Redesigning a nanobody against a Chloroflexota thioesterase

Target thioesterase (possibly one domain of the protein): MTQMLELNQITQLPRFHRINIPQEYLDVMGHMNIRHYMGIFDDAAWDFFASFGMTQAYYDDTSGGAFALEQHICYLAEVHVGETVAIYTRVIGRSAKRIHFIHFMINETTGKLAATLEVLGSHVNREIRRTSPFPPGIAAQIDQILAEQDQLGWDAPICGVLKP

Starting nanobody: EVQLQASGGGLVQAGGSLRLSCAASRSDRVIVIMGWYRQAPGKQRELVASINIYGGPNYPDSVKGRFAISRDNAENTVYLQMNSLKPEDTAVYYCNTARFRSSEFWGQGTQVTVSS

Predicted starting complex, target first:
């Protein structure tokens, strides 16, 4: 049974992106085209991964990387040109090779949750182009985040089918 | 563009303590990792401590137990408490930021000198 979240619960999470919606995002329907939701989420994801050690230096100095495996997106409210949205991210779980997390798009202009993107991703070795375990240092950082975010006192609105 | 201002260096006797601080200018993009590096004359710059946005620290073995890094996200400021200082800790200390798809940004550095 999923309970509706309040914005003040979501904003307890780190904010990884914030953008004022530009004119070029406009759809013929008079709001932001759905293709740009994913782009905004993707921009947040890079700094999210950097937050547990997958920085530019990690990609430059190692063979490590990450791929998205599965995603579940919900469009909850329209977003219009000139409005400001921000992306907040919660880690849900991990395995040796995979990470499960959810992004929340908050429309700061309207005070509404505009969209969510639940993601199952995998660490990869880019040299051999296969999935691979997270290095121990990165795994430990993800585990620290999980332990801290388990203290939030609310459940993430996950779809129930994405498993790490 | 992030500007970093480091301070708190100085001269201290062996066994003493110093606290460094580094304030970062505001940025539209989150500052996910902040760190301290040091460089002694004739040596390469080396990591001293880093800390992620969640407060998770990372230290090399040479300073574990003697140095403590902390971070104030509201003020975009990172601190380095240096205890039990040794002459081999003498160096210029630099703060930096790291993230994805961006050059690292570096402060000017602050001199730490530990006399025997």
């Amino acid at each position: 049974m999923t309970q509706m979240l309040e914005l003040n619960q979501i904003t307890q999470l780190p904010r990884f992106h914030r953008i004022n919606i530009p004119q070029e995002y406009l759809d013929v329907m008079g709001h932001m085209n759905i293709r740009h939701y994913m782009g905004i989420f993707d921009d947040a994801a890079w700094d999210f991964f950097a937050s547990f050690g997958m920085t530019q230096a990690y990609y430059d100095d190692t063979s490590g990387g990450a791929f998205a495996l599965e995603q579940h997106i919900c469009y909850l409210a329209e977003v219009h040109v000139g409005e400001t949205v921000a992306i907040y991210t919660r880690v849900i779980g991990r395995s040796a090779k995979r990470i499960h997390f959810i992004h929340f798009m908050i429309n700061e202009t309207t005070g509404k949750l505009a969209a969510t993107l639940e993601v199952l991703g995998s660490h990869v070795n880019r040299e051999i182009r296969r999935t691979s375990p997270f290095p121990p240092g990165i795994a430990a950082q993800i585990d620290q985040i999980l332990a801290e975010q388990d203290q939030l006192g609310w459940d993430a609105p996950i779809c129930g089918v994405l498993k790490p | 563009e992030v500007q970093l201002q480091a301070s708190g260096g100085g001269l201290v006797q062996a066994g003493g303590s110093l606290r460094l601080s580094c304030a970062a200018s505001r940025s539209d993009r989150v500052i996910v990792i902040m760190g301290w590096y040091r460089q002694a004359p004739g040596k390469q710059r080396e990591l001293v401590a880093s800390i992620n946005i969640y407060g998770g620290p990372n230290y090399p073995d040479s300073v574990k137990g003697r140095f403590a890094i902390s971070r104030d996200n509201a003020e975009n400021t990172v601190y380095l408490q240096m205890n039990s200082l040794k002459p081999e800790d003498t160096a210029v200390y630099y703060c930096n930021t790291a993230r994805f798809r961006s050059s690292e940004f570096w402060g000017q550095g602050t001199q730490v000198t530990v006399s025997s």

The site is mostly helical, taking in target residues D47 to D61 and G137 to Q149, with P14 and F16 alongside. At the start, the nanobody's CDR1 lies against target F16, D47, A50 and S51, CDR2 against P14, S51 and I145, and CDR3 against W46, Q56 and Y59. Numbering is sequential along each chain rather than by an antibody scheme. All structures and binding changes here are computer predictions, not laboratory measurements. Each variant carries one or more nanobody replacements and is compared with the template, the best design up to that point.

1. F100->G in CDR3 sends computed binding up sharply. The phenylalanine lay against target W46, Q56 and Y59, whereas the glycine hydrogen-bonds through its backbone to D47 and Q56. Nanobody R99 takes over from R29 in a salt bridge with target D47, and R101 pairs with target D43. Removing the ring probably lets the loop settle closer to this acidic patch. The variant becomes the template.

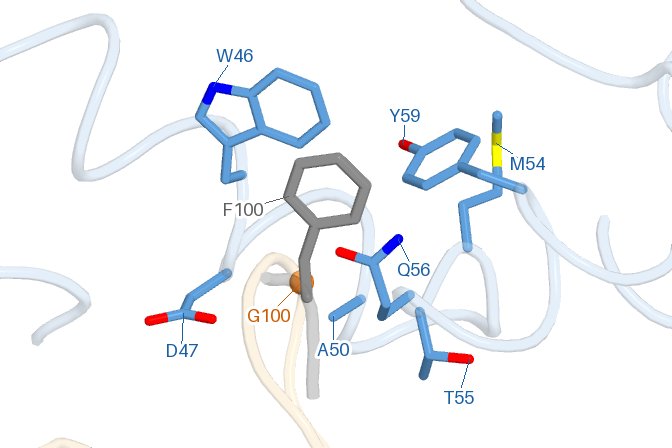
F100->G near target W46, D47, Q56 and Y59, with the old side chain gray, the new one orange and target residues blue. Throughout, dashed lines are the polar contacts of just the one model drawn; the text follows the consensus of the predictions, so the two can differ.

2. V32->P in CDR1 is predicted to be advantageous and is carried forward. Proline touches the same target residues as valine: D47, A50 and S51. Elsewhere, nanobody A98 meets target T55, while Y54 loses its hydrogen bond to target S51. These contacts offer no clear explanation for the gain.

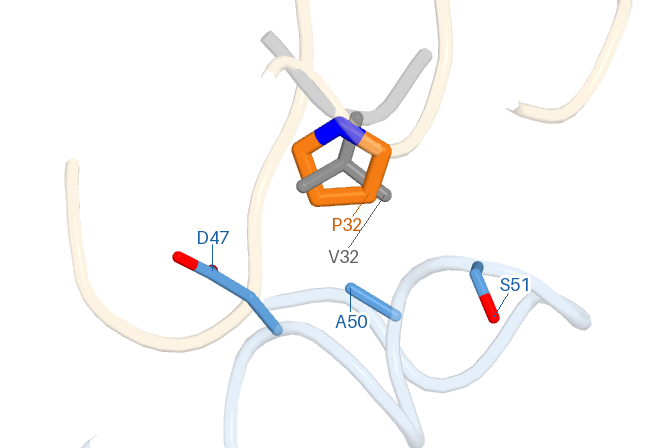
V32->P beside target D47, A50 and S51.

3. P32->L + S102->A, in CDR1 and CDR3, scores above the template, and both are kept. Leucine stays against target D47 and S51, gives up A50 and reaches F16, a natural partner for a longer nonpolar side chain. S102 only grazed target Q56, and alanine has no consistent contact. The nanobody also repositions: I33 meets target F52, framework Y37 meets target A57, and framework R45 forms a salt bridge with target D61. This variant alone cannot divide the credit between the replacements.

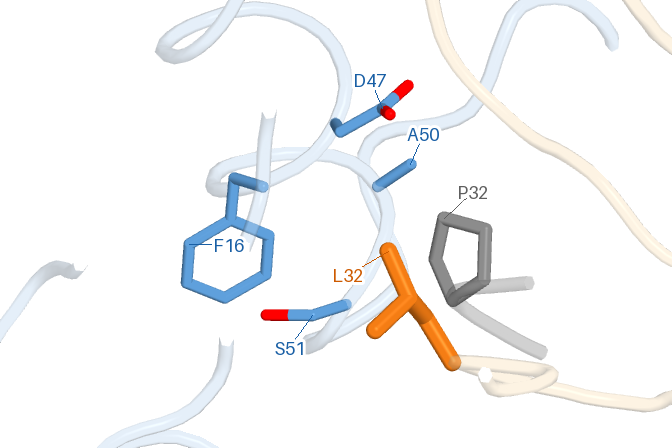
P32->L among target F16, D47, A50 and S51.

4. G56->I in CDR2 drives computed binding far down. The glycine backbone hydrogen-bonded to target Q141; isoleucine instead rests on Q144. The nanobody moves, losing its newly acquired contacts with target F52, A57 and D61. A bulky, branched residue seems incompatible with the loop's close approach to this helix. The template stands.

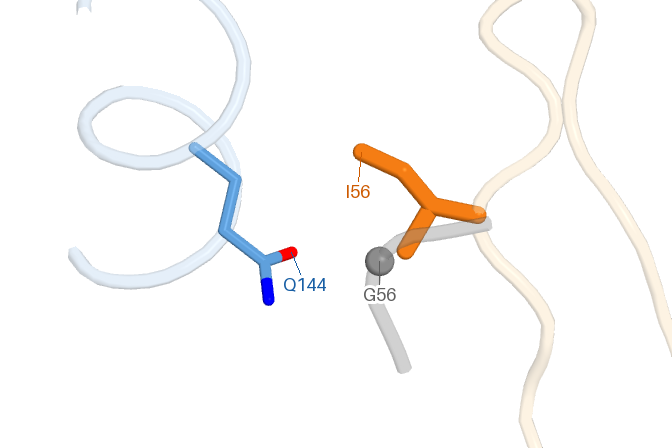
G56->I next to target Q144.

5. V30->P in CDR1 ranks better in the prediction and joins the template. Neither residue has a lasting target contact in this pose, so the effect is presumably indirect, perhaps a stiffening of the loop. In CDR3, the backbone of A102 gains a hydrogen bond to target D47 as that of G100 loses one.

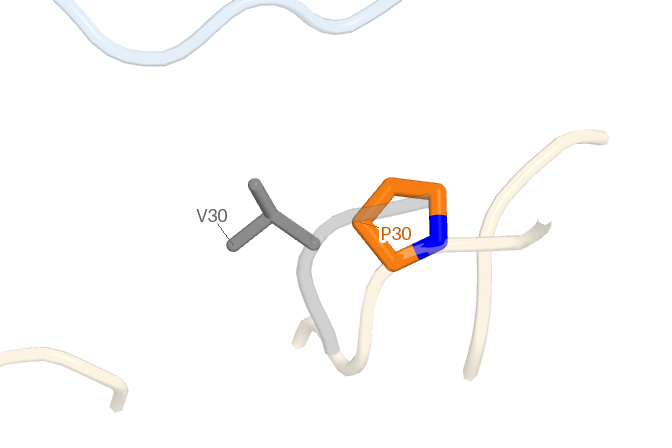
V30->P, with no target residue near enough to be drawn.

6. I53->T + G100->D, in CDR2 and CDR3, is predicted to be very damaging and is dropped. Isoleucine leaned on target P14, a contact the smaller, more polar threonine does not maintain. Aspartate, like glycine, only brushes target D47, but it brings like charges together. Either change could be responsible.

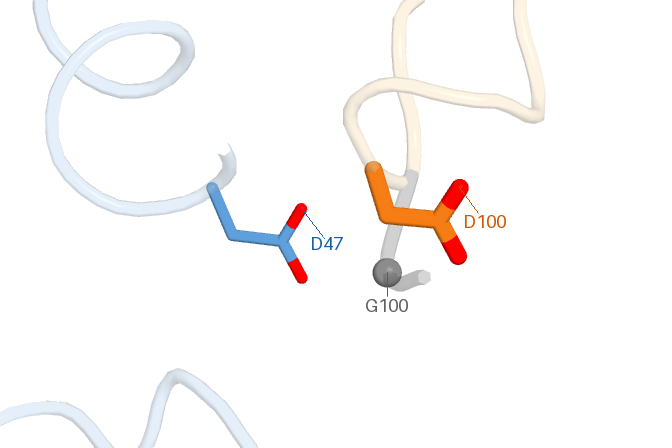
G100->D near target D47.

7. Y54->V in CDR2 leaves computed binding essentially unchanged. Tyrosine lay on target I145 and E148 and made a backbone hydrogen bond to Q144. Valine lacks that bond but fits against all of these residues, suggesting that nonpolar contact matters more here than the aromatic ring. With nothing gained, the template keeps tyrosine.

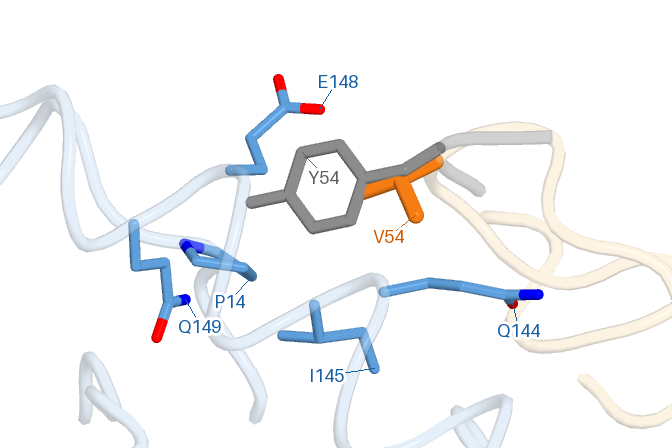
Y54->V beside target Q144, I145 and E148.

8. L32->P scores far below the template and is discarded. Proline still touches target D47, A50 and S51 but no longer reaches F16. The pose changes, and nanobody Y37, R45 and S50 lose their respective target partners A57, D61 and Q141. Proline ranked above valine in an earlier background, but the present arrangement appears to depend on leucine's reach.

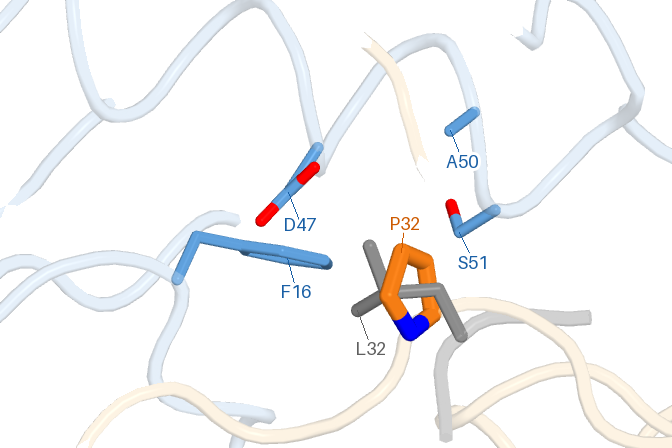
L32->P facing target F16, D47, A50 and S51.

9. L32->V + G56->D ranks much worse, and the prediction finds no reliable placement for the nanobody. Valine shortens the side chain that spanned target F16, D47, A50 and S51, while aspartate adds bulk and charge where glycine approached target Q141. Both are plausible liabilities, but there are no trustworthy new contacts to separate them. Neither is kept.

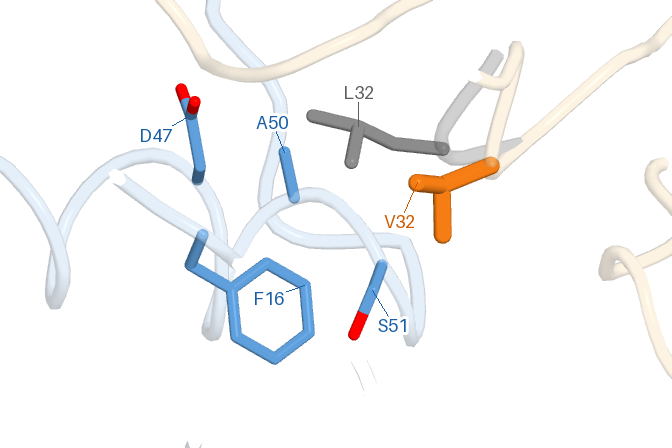
L32->V superposed on the template's pose, with target F16, D47, A50 and S51.

10. With S50->R + E104->L, in CDR2 and CDR3, computed binding goes down steeply and the docking becomes uncertain. In the template, serine hydrogen-bonds to target Q141, and glutamate to the backbone of target Q56 and A57. Arginine may be too long for the first role, and a leucine side chain cannot hydrogen-bond at all. Their separate costs are unknown, and both are set aside.

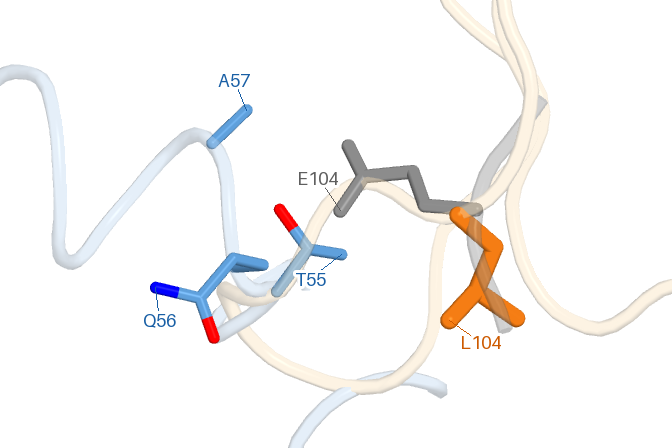
E104->L overlaid on the template's pose, with target T55, Q56 and A57.

11. L32->S is predicted to be damaging, so leucine stays. Of leucine's target partners, serine retains only S51. Nanobody R29 regains its salt bridge with target D47, but the R101 and A102 backbone bonds to that residue disappear, as does the bond from S50 to target Q141. Losing nonpolar contact with target F16 again looks costly, although the contacts do not establish why serine fares less badly than proline.

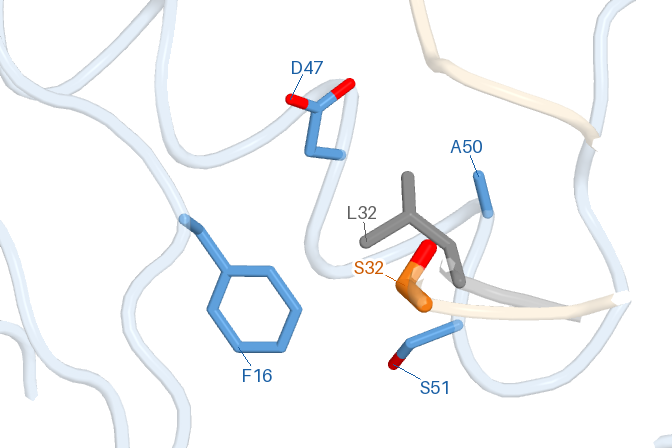
L32->S with target F16, D47, A50 and S51.

12. S50->D + G100->K scores well below the template, with no dependable model of the complex, and is not retained. Aspartate puts a charge where serine bonded to target Q141. Lysine might seem a good match for target D47, but it adds a long side chain where glycine had none. The loss cannot be assigned to either replacement alone.

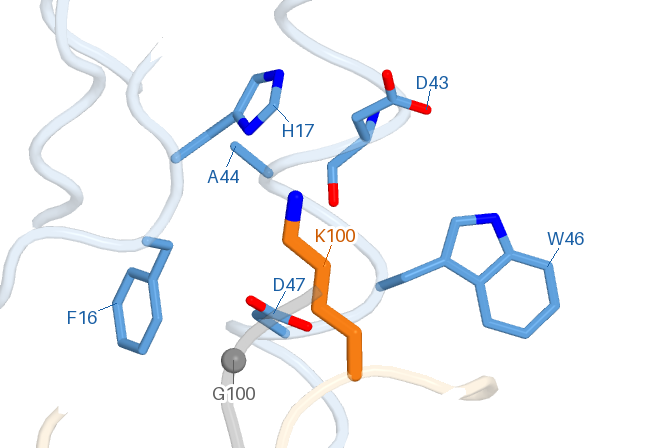
G100->K placed on the template's pose, near target D43, W46 and D47.

13. Y54->K ranks far worse in the prediction and is dropped. Lysine touches target E148 but loses I145 and the backbone bond to Q144. Nanobody I53 also lets go of target P14, and S50 and N58 of target Q141. Since valine was tolerated, the likely problem is a charged, flexible side chain failing to cover target I145, for which the nearby glutamate does not compensate.

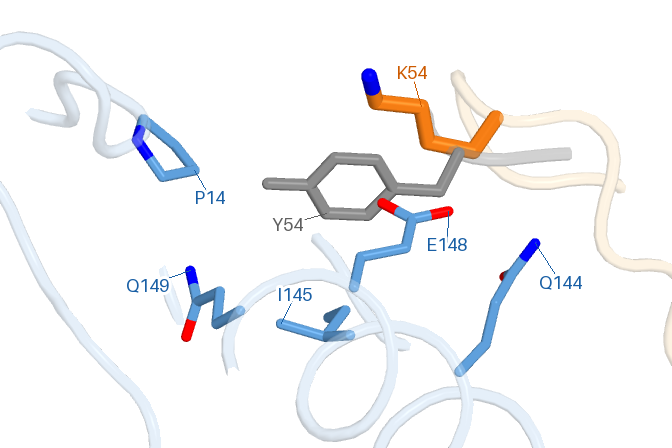
Y54->K beside target Q144, I145 and E148.

14. A102->M in CDR3 is predicted to be tolerated, with no real change. Methionine preserves alanine's backbone hydrogen bond to target D47 and adds contact with W46. The backbone seems to do the useful work here, and alanine remains in the template.

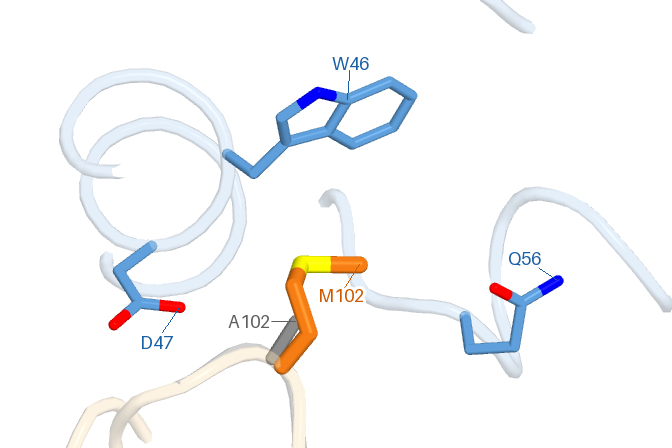
A102->M near target W46, D47 and Q56.

15. G100->L takes computed binding a long way down and is not adopted. Leucine presses against target D47, which glycine only skimmed, and nanobody E104 adds contacts with target T55, Q56 and A57. These additions do not explain the loss. Bulk beside the target's carboxylate may be unfavorable, consistent with the large gain on removing phenylalanine from this position.

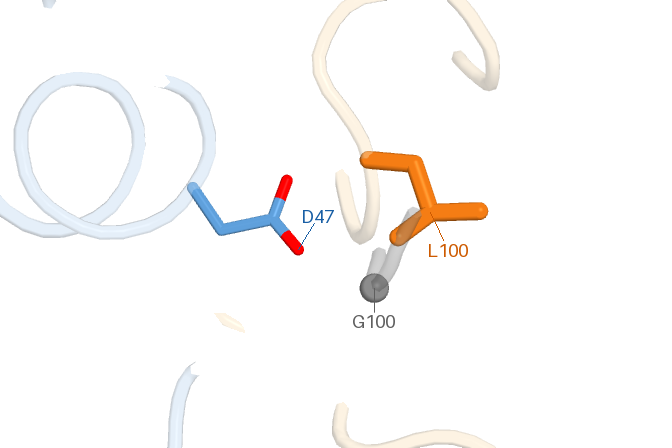
G100->L beside target D47.

The best design overall is variant 5, combining V30->P + V32->L + F100->G + S102->A. It ranks far above the start, and its interface is predicted with confidence.

Final nanobody: EVQLQASGGGLVQAGGSLRLSCAASRSDRPILIMGWYRQAPGKQRELVASINIYGGPNYPDSVKGRFAISRDNAENTVYLQMNSLKPEDTAVYYCNTARGRASEFWGQGTQVTVSS

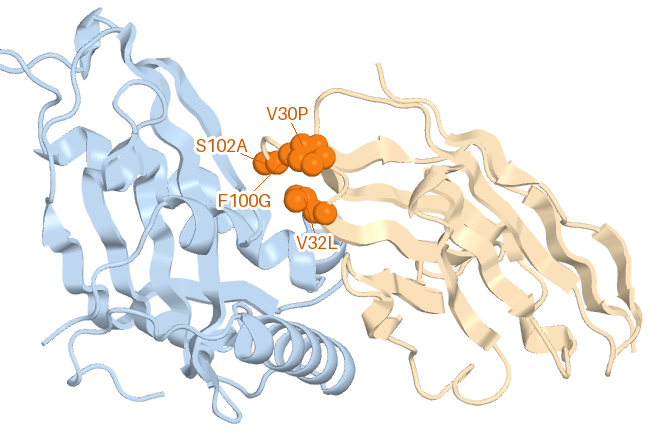
The final complex, with the target pale blue, the nanobody pale orange and side chains that differ from the start as orange spheres.

For this target, the predictions favor leucine at nanobody position 32, nonpolar and long enough to bridge target F16, D47, A50 and S51, with proline at 30 apparently helping indirectly. They favor glycine at 100, in a loop where the backbones of nanobody 101 and 102 bond to target D47; position 102 accepts alanine or methionine. In CDR2, they favor glycine at 56 against target Q141, and tyrosine or valine at 54 to cover target I145.

The modelled interface also uses nanobody S50 and E104 as hydrogen-bonding side chains and I53 against target P14, though these were changed only in pairs. Untested supporting contacts include nanobody I33 on target F52, N52 with target Q144, N58 on target G137 and Q141, framework Y37 and W106 on target A57, and R45 with target D61.

The predictions argue against bulk at nanobody 56 or 100, a shorter residue at 32, and lysine at 54. An extra contact, or an opposite charge nearby, is not enough to make a replacement favorable.